User: The target is a DUF4313 domain-containing protein from bacteria.

Target sequence: MKTFSIPFYKDMEFAFTTDTYAINGNTCIGIWCKEGDYIEPFANLTVNLDLPLIKNTAFIDVNNLDKRLISYLEKNGFIKCLKVTRRSGYVTYPLYRLELNKIKEYKF

Starting minibinder: MKIVQEFRGMVERSKEYIADAQNIATATYLYGRAVRYFAQIVREHDVSDEDIQYMKDLLVELGVKAGERIRELQ

Folding the sequences together gives this model.
């Protein structure tokens, strides 16, 4: 069971949950945090658009995430930008490859 | 009470995180997290009325900081 930390949240540990969206089976990745003994959901990494995707890809919810967290995940081999985007409403979402085997190692 | 001091620590660290929040969702989340932790503590521990009020006062302080940051980010 692994966790990760990032410098700008110095007293927090992070891990993932992996599931699927019921509507279309797309991969759903959640981020959880732990500070001391307190554990709770931190953010949704993925967003589900009305577009079926390959299991190891997802659109990332960049407007609701700390960009430094996204950069950390990319630099540390959890995700890789595929340089493809999709607009939904006024928001444009980037498509990423997910390193699912690595992501699944990170749990509380 | 040790759990109350752990809560105070989270609130103080959350003030720092909120000050540096890069979007409204993050600032809102950080405040909400502290509210949820307070609720958990009251639910799971036999906390005096005095300590409950102390923690509520800390939440008021954090809420002010969150509101200020949210207005900066709009």
């Amino acid at each position: 069971m692994k966790t990760f930390s990032i410098p700008f949240y110095k007293d927090m540990e992070f891990a993932f949950t992996t599931d699927t969206y019921a509507i279309n089976g797309n991969t759903c990745i959640g981020i959880w945090c732990k500070e001391g003994d307190y554990i709770e959901p931190f953010a949704n990494l993925t967003v589900n658009l009305d577009l079926p995707l390959i299991k190891n890809t997802a659109f990332i919810d960049v407007n609701n995430l700390d960009k430094r967290l996204i950069s950390y995940l990319e630099k540390n081999g959890f995700i890789k930008c595929l340089k493809v985007t999709r607009r939904s409403g006024y928001v444009t979402y980037p498509l990423y490859r997910l390193e699912l085997n690595k992501i699944k190692e990170y749990k509380f | 009470m040790k759990i109350v001091q752990e809560f105070r620590g989270m609130v103080e660290r959350s003030k720092e995180y909120i000050a540096d929040a890069q979007n409204i969702a993050t600032a809102t989340y950080l405040y909400g997290r502290a509210v949820r932790y307070f609720a958990q503590i009251v639910r799971e521990h036999d906390v005096s009325d005095e300590d409950i009020q102390y923690m509520k006062d800390l939440l008021v302080e954090l809420g002010v900081k969150a509101g200020e940051r949210i207005r900066e980010l709009q």

Model: All structures and binding outcomes here are computed predictions, not measurements.

User: Binder Q22, in the loop, grazes target D66 and R68, while binder R36, in helix 2, forms a salt bridge with target E40. Does Q22D+R36F favour binding or disfavour it?

Model: It strongly disfavours predicted binding, so the starting design stays. No reliable binding pose emerges. Removing a salt bridge and adding negative charge both plausibly suit this acidic surface poorly, but their effects can't be separated.

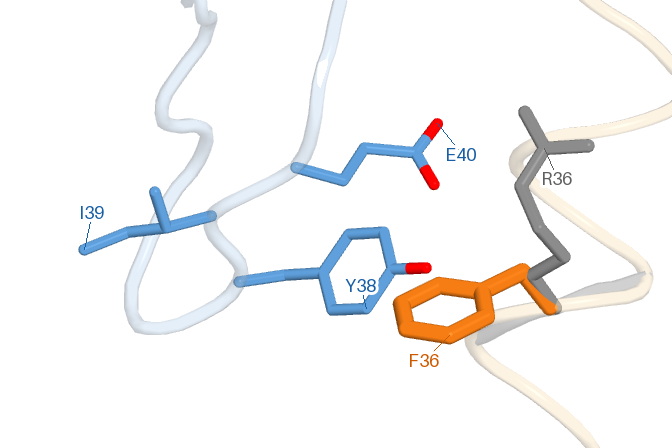
R36F on the earlier design's pose near target Y38 and E40, with the old side chain gray, the new one orange and target residues blue. Here and below, any dashes link polar atoms that lie close in one sampled model; some don't hold up in repeat predictions, and the text doesn't count them.

User: Binder R13 in helix 1 and R33 in helix 2 both pair with target E35. Would R13Q+R33Q strengthen the binder's grip?

Model: No, the predicted grip is far weaker, and neither mutation is kept. The binder can't be placed with confidence. Glutamine is polar but uncharged, which suggests that this patch needs positive charge.

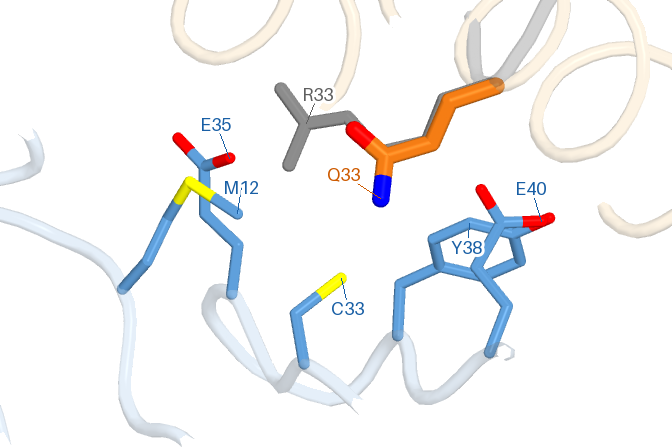
R33Q on the earlier design's pose, near target E35, Y38 and E40.

User: In helix 2, binder Y29 lies against target E40, P41 and F42, hydrogen bonding to E40 and the P41 backbone. Binder L30 has no steady contact. I'm worried Y29F+L30F might wreck binding. Should I be?

Model: No, it is predicted to enhance binding, and this becomes the best design so far. F29 gives up the hydrogen bonds and sits against target C33, E40 and F42, while F30 reaches target Y9, M12 and F42. Covering more of this hydrophobic patch probably outweighs the lost bonds, though neither mutation can take the credit alone.

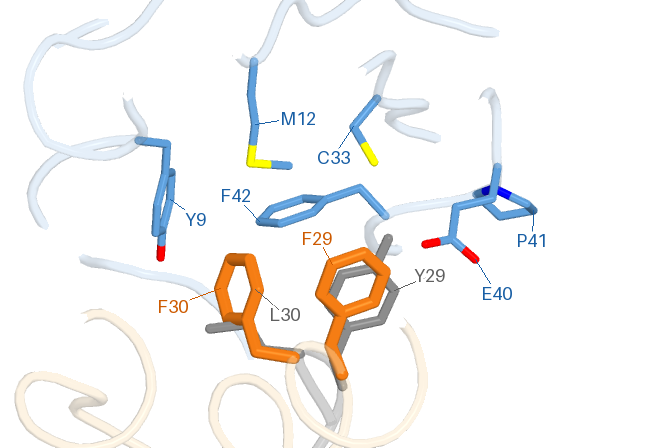
Y29F+L30F with target Y9, M12, C33, E40 and F42.

User: Binder N23, in the loop, hydrogen bonds to the backbone of target N63 and L65. Quick sanity check on N23Q: gain, loss, or wash?

Model: A large predicted loss, so N23 stays. Q23 only brushes target N63, L65 and D66. One extra methylene probably carries the amide out of register with those backbone groups.

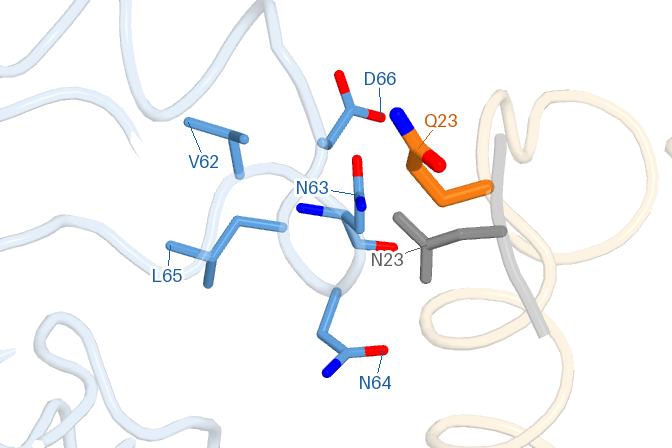
N23Q beside target N63, N64, L65 and D66.

User: In helix 2, binder A25 touches target N64, and binder F29 touches target C33, E40 and F42. After A25G+F29W, does the binder bind more or less avidly?

Model: Less avidly, the predictions suggest, so both are dropped. G25 has no lasting contact, and binder N23 loses its bond to target L65. W29 keeps the old partners, adding target M12 and a hydrogen bond to the P41 backbone. Glycine may loosen the helix, or the bulkier ring may shift the binder.

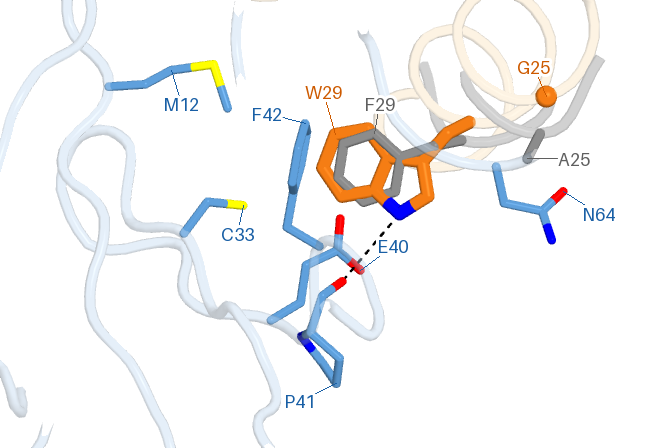
A25G+F29W with target M12, P41, F42 and N64.

User: Binder R13 pairs with target E35, and binder Q22 now hydrogen bonds to the backbone of target K67. Does R13E+Q22F favour binding or disfavour it?

Model: It heavily disfavours modelled binding and is discarded. There is no trustworthy pose to inspect. E13 may repel target E35, and phenylalanine has no side-chain amide for hydrogen bonding, so either could be responsible.

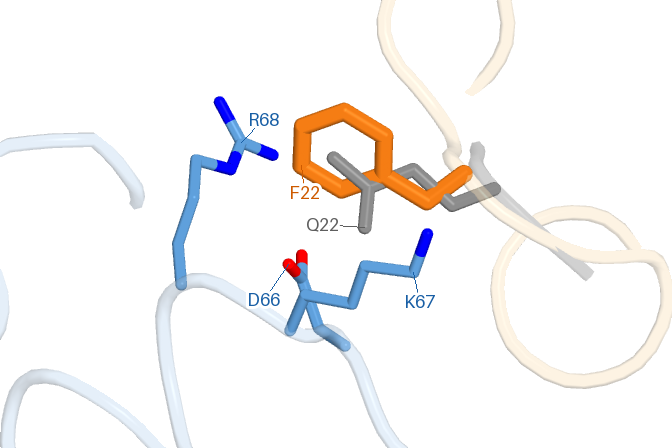
Q22F near target D66, K67 and R68.

User: Binder Y17, in helix 1, rests on target Y9 and hydrogen bonds to the backbone of target K10. Would Y17N strengthen the grip?

Model: No, it weakens the predicted grip, so Y17 stays. N17 only skims target F8, Y9 and M12, and binder D20 loses its salt bridge with target R68, although binder Q22 and R33 gain contacts. Asparagine is probably too short to replace the ring and its hydroxyl.

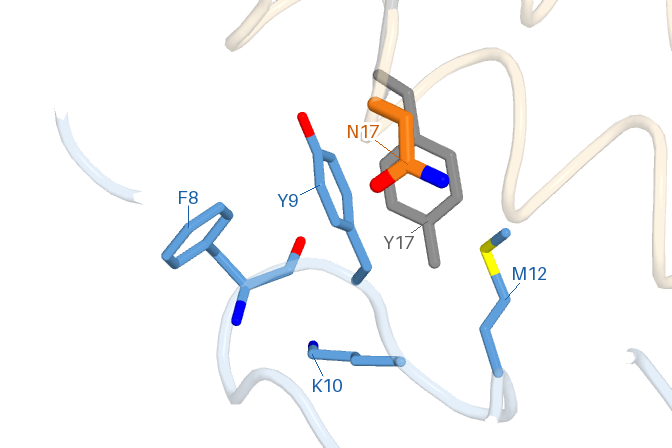
Y17N with target F8, Y9, K10 and M12.

User: Binder A25 still meets target N64, and binder F29 meets target C33, E40 and F42. I'm worried A25V+F29M might wreck binding. Should I be?

Model: Yes, binding is predicted to worsen greatly, and neither is kept. V25 still touches target N64, but M29 retains only target F42. Losing the ring's broad face may be costly, and branched valine suits a helix less well than alanine.

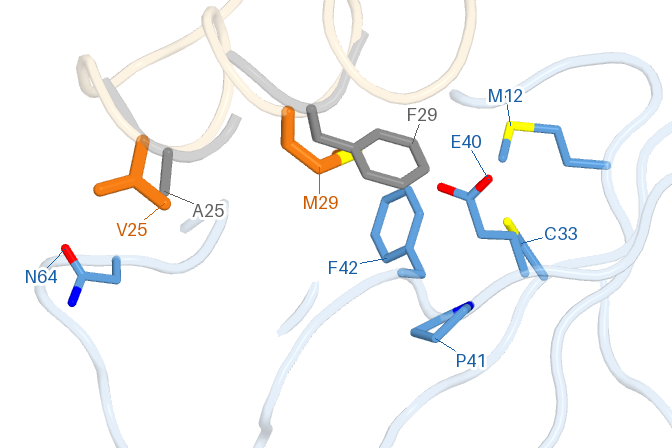
A25V+F29M with target C33, E40, F42 and N64.

User: Binder A25 sits against target N64, while its neighbour T26 hardly reaches target Y9, N64 and D66. Quick sanity check on A25S+T26M: gain, loss, or wash?

Model: A predicted gain, and both join the best design so far. S25 adds a hydrogen bond to target N64, M26 settles against target F42, and binder Q22 gains a hydrogen bond to target D66. A small hydroxyl seems to suit the polar loop, and a longer nonpolar chain the hydrophobic patch, though their shares are unknown.

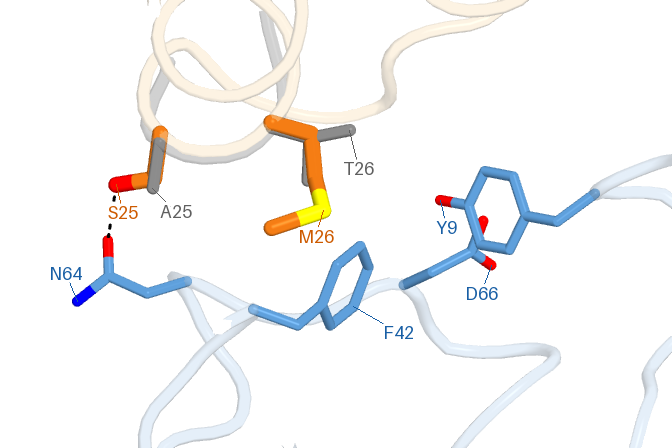
A25S+T26M with target Y9, F42, N64 and D66.

User: Binder R33 forms a salt bridge with target E35. After R33F, does the binder bind more or less avidly?

Model: Far less avidly in the prediction, so R33 stays. No convincing complex forms. As this mutation stands alone, it shows that the position matters, probably because a long cationic chain suits the surrounding carboxylates as a nonpolar ring cannot.

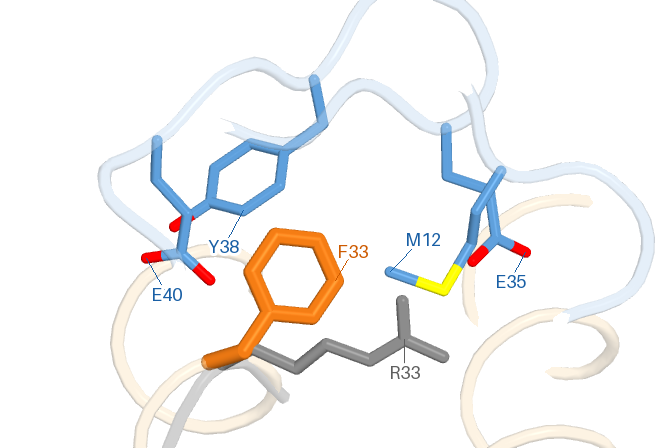
R33F on the earlier design's pose, near target E35, Y38 and E40.

User: Binder R13 now pairs with target D11 and E35, and binder R33 shares E35. Does R13E+R33Y favour binding or disfavour it?

Model: It sharply disfavours predicted binding and isn't carried forward. The binder's placement is uncertain. Removing two positive charges and adding a negative one likely turns local attraction into repulsion.

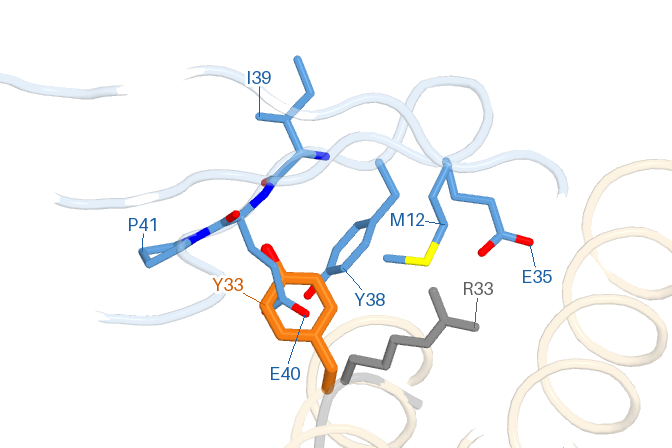
R33Y on the earlier design's pose, near target M12, E35 and E40.

User: Binder R33 and R36 pair with target E35 and E40, respectively. Would R33E+R36L strengthen the grip?

Model: No, the computed grip is much weaker, so both arginines stay. Again there is no dependable pose, plausibly because glutamate faces an acidic patch. Replacing R33 alone is already damaging, so this says little about R36.

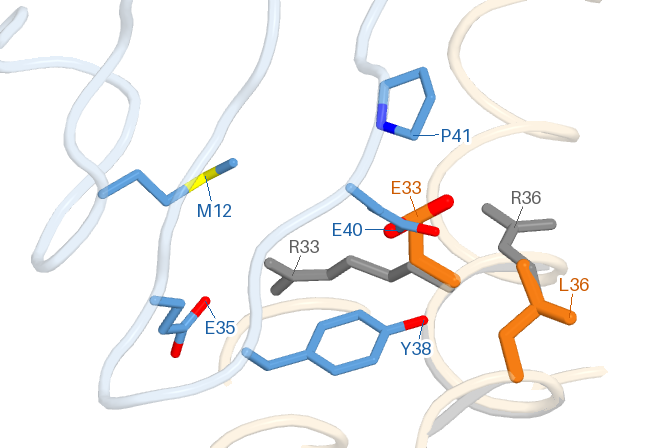
R33E+R36L on the earlier design's pose, near target E35 and E40.

User: Binder Y37, in helix 2, leans on target Y38. I'm worried Y37R might wreck binding. Should I be?

Model: No, binding is expected to improve, making this the best design so far. R37 keeps the contact with target Y38 and engages target E35 through a salt bridge and a backbone hydrogen bond, while binder R33 lets go of E35. Binder Y17 also gains target D11, and binder F29 gains target M12. Arginine seems to preserve the packing while adding a complementary charge.

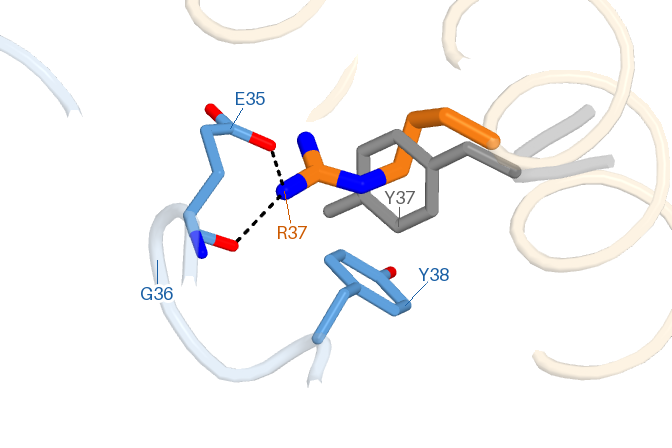
Y37R with target E35, G36 and Y38.

User: Binder F30 nestles against target Y9 and M12. Quick sanity check on F30H: gain, loss, or wash?

Model: A predicted loss, so F30 stays. H30 touches and hydrogen bonds to target Y9 but loses M12, and binder Q22 loses its bond to target D66. The new hydrogen bond apparently doesn't repay putting a more polar ring on a hydrophobic patch.

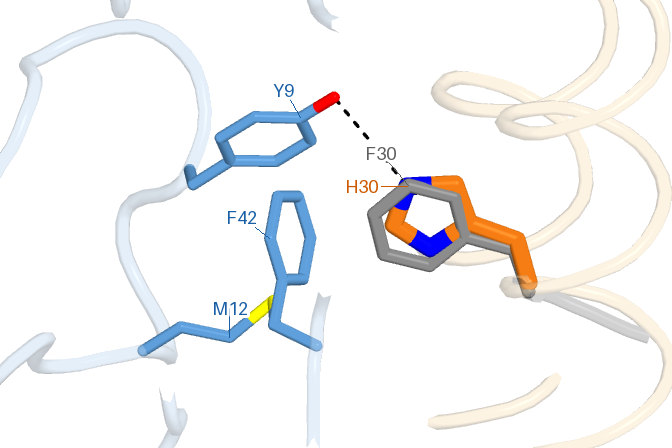
F30H with target Y9, M12 and F42.

User: Binder N23 bonds to the backbone of target N63 and L65, and binder F30 covers target Y9 and M12. After N23P+F30Q, does the binder bind more or less avidly?

Model: Much less avidly, as modelled, so both are dropped. P23 touches target N64 and L65 but cannot donate hydrogen bonds, and Q30 scarcely reaches target Y9. Binder Q22 also loses its bonds to target D66 and K67. Both mutations may contribute, given how N23Q and F30H fare.

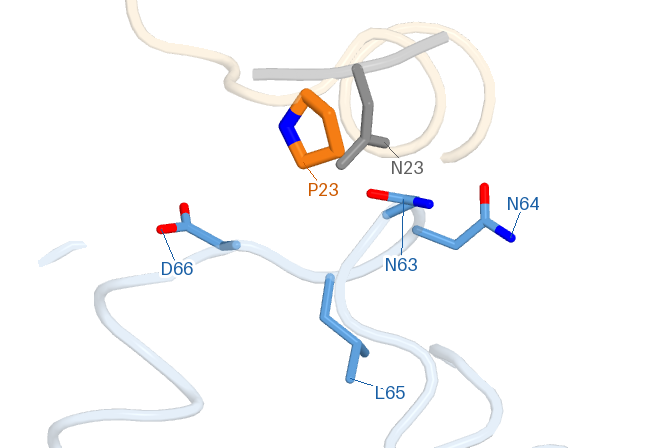
N23P beside target N63, N64, L65 and D66.

User: Binder F29 contacts target M12, C33, E40 and F42, and binder Q40, in helix 2, contacts target Y38. Does F29L+Q40N favour binding or disfavour it?

Model: It disfavours predicted binding and isn't kept. L29 holds only target F42, N40 still touches target Y38, and binder R13 and Y17 lose contacts with target D11. The missing ring is the likelier cause, echoing the F29M mutant, though neither mutant isolates it.

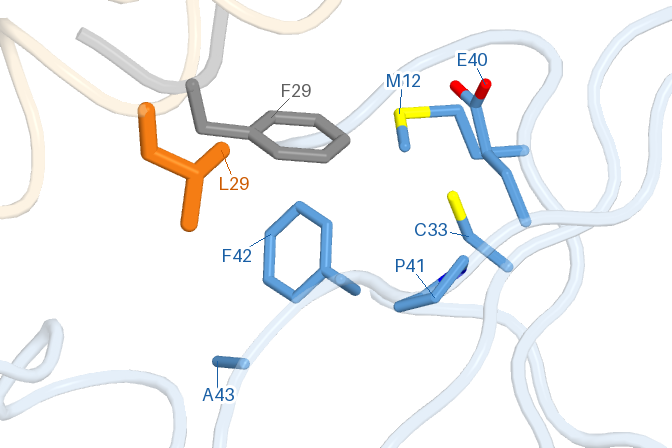
F29L with target M12, C33, E40 and F42.

User: Which design comes out best overall?

Model: The one carrying A25S+T26M+Y29F+L30F+Y37R. It is predicted to bind far better than the start, with a confidently modelled interface.

Final sequence: MKIVQEFRGMVERSKEYIADAQNISMATFFYGRAVRRFAQIVREHDVSDEDIQYMKDLLVELGVKAGERIRELQ

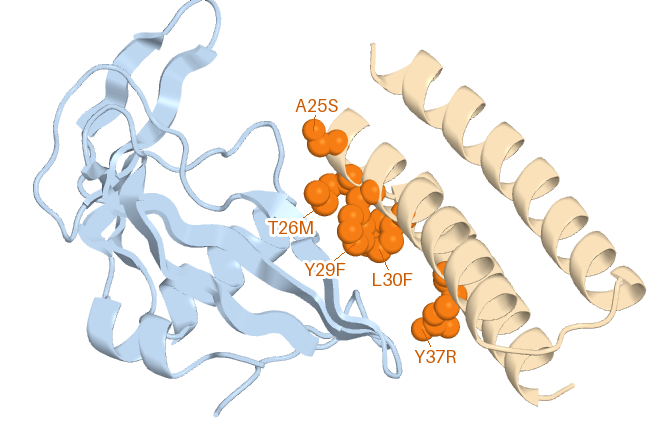
The final complex, with the target pale blue, the binder pale orange and side chains that differ from the start as orange spheres.

User: What does this target want from a binder?

Model: The predictions favour a hydrophobic centre, with binder M26, F29 and F30 covering target Y9, M12, C33 and F42. Phenylalanine fares best at 29 and 30: mutants with tryptophan, methionine or leucine at 29 do worse, though each carries a second mutation, and so do those with polar residues at 30. Nearby, binder Y17 supplies a long aromatic side chain that reaches target Y9, K10 and D11.

They also favour positive charge facing target D11, E35 and E40, from binder R13, R33, R36 and R37. The evidence is clearest for R37 and for R33, which ends up paired with target D11; the other two change only in double mutants.

Along target N63 to K67, they favour closely fitted hydrogen bonds from binder Q22, N23 and S25. They argue against removing the arginines, adding acidic residues opposite the target's own, shortening binder Y17 or replacing binder N23, even with glutamine.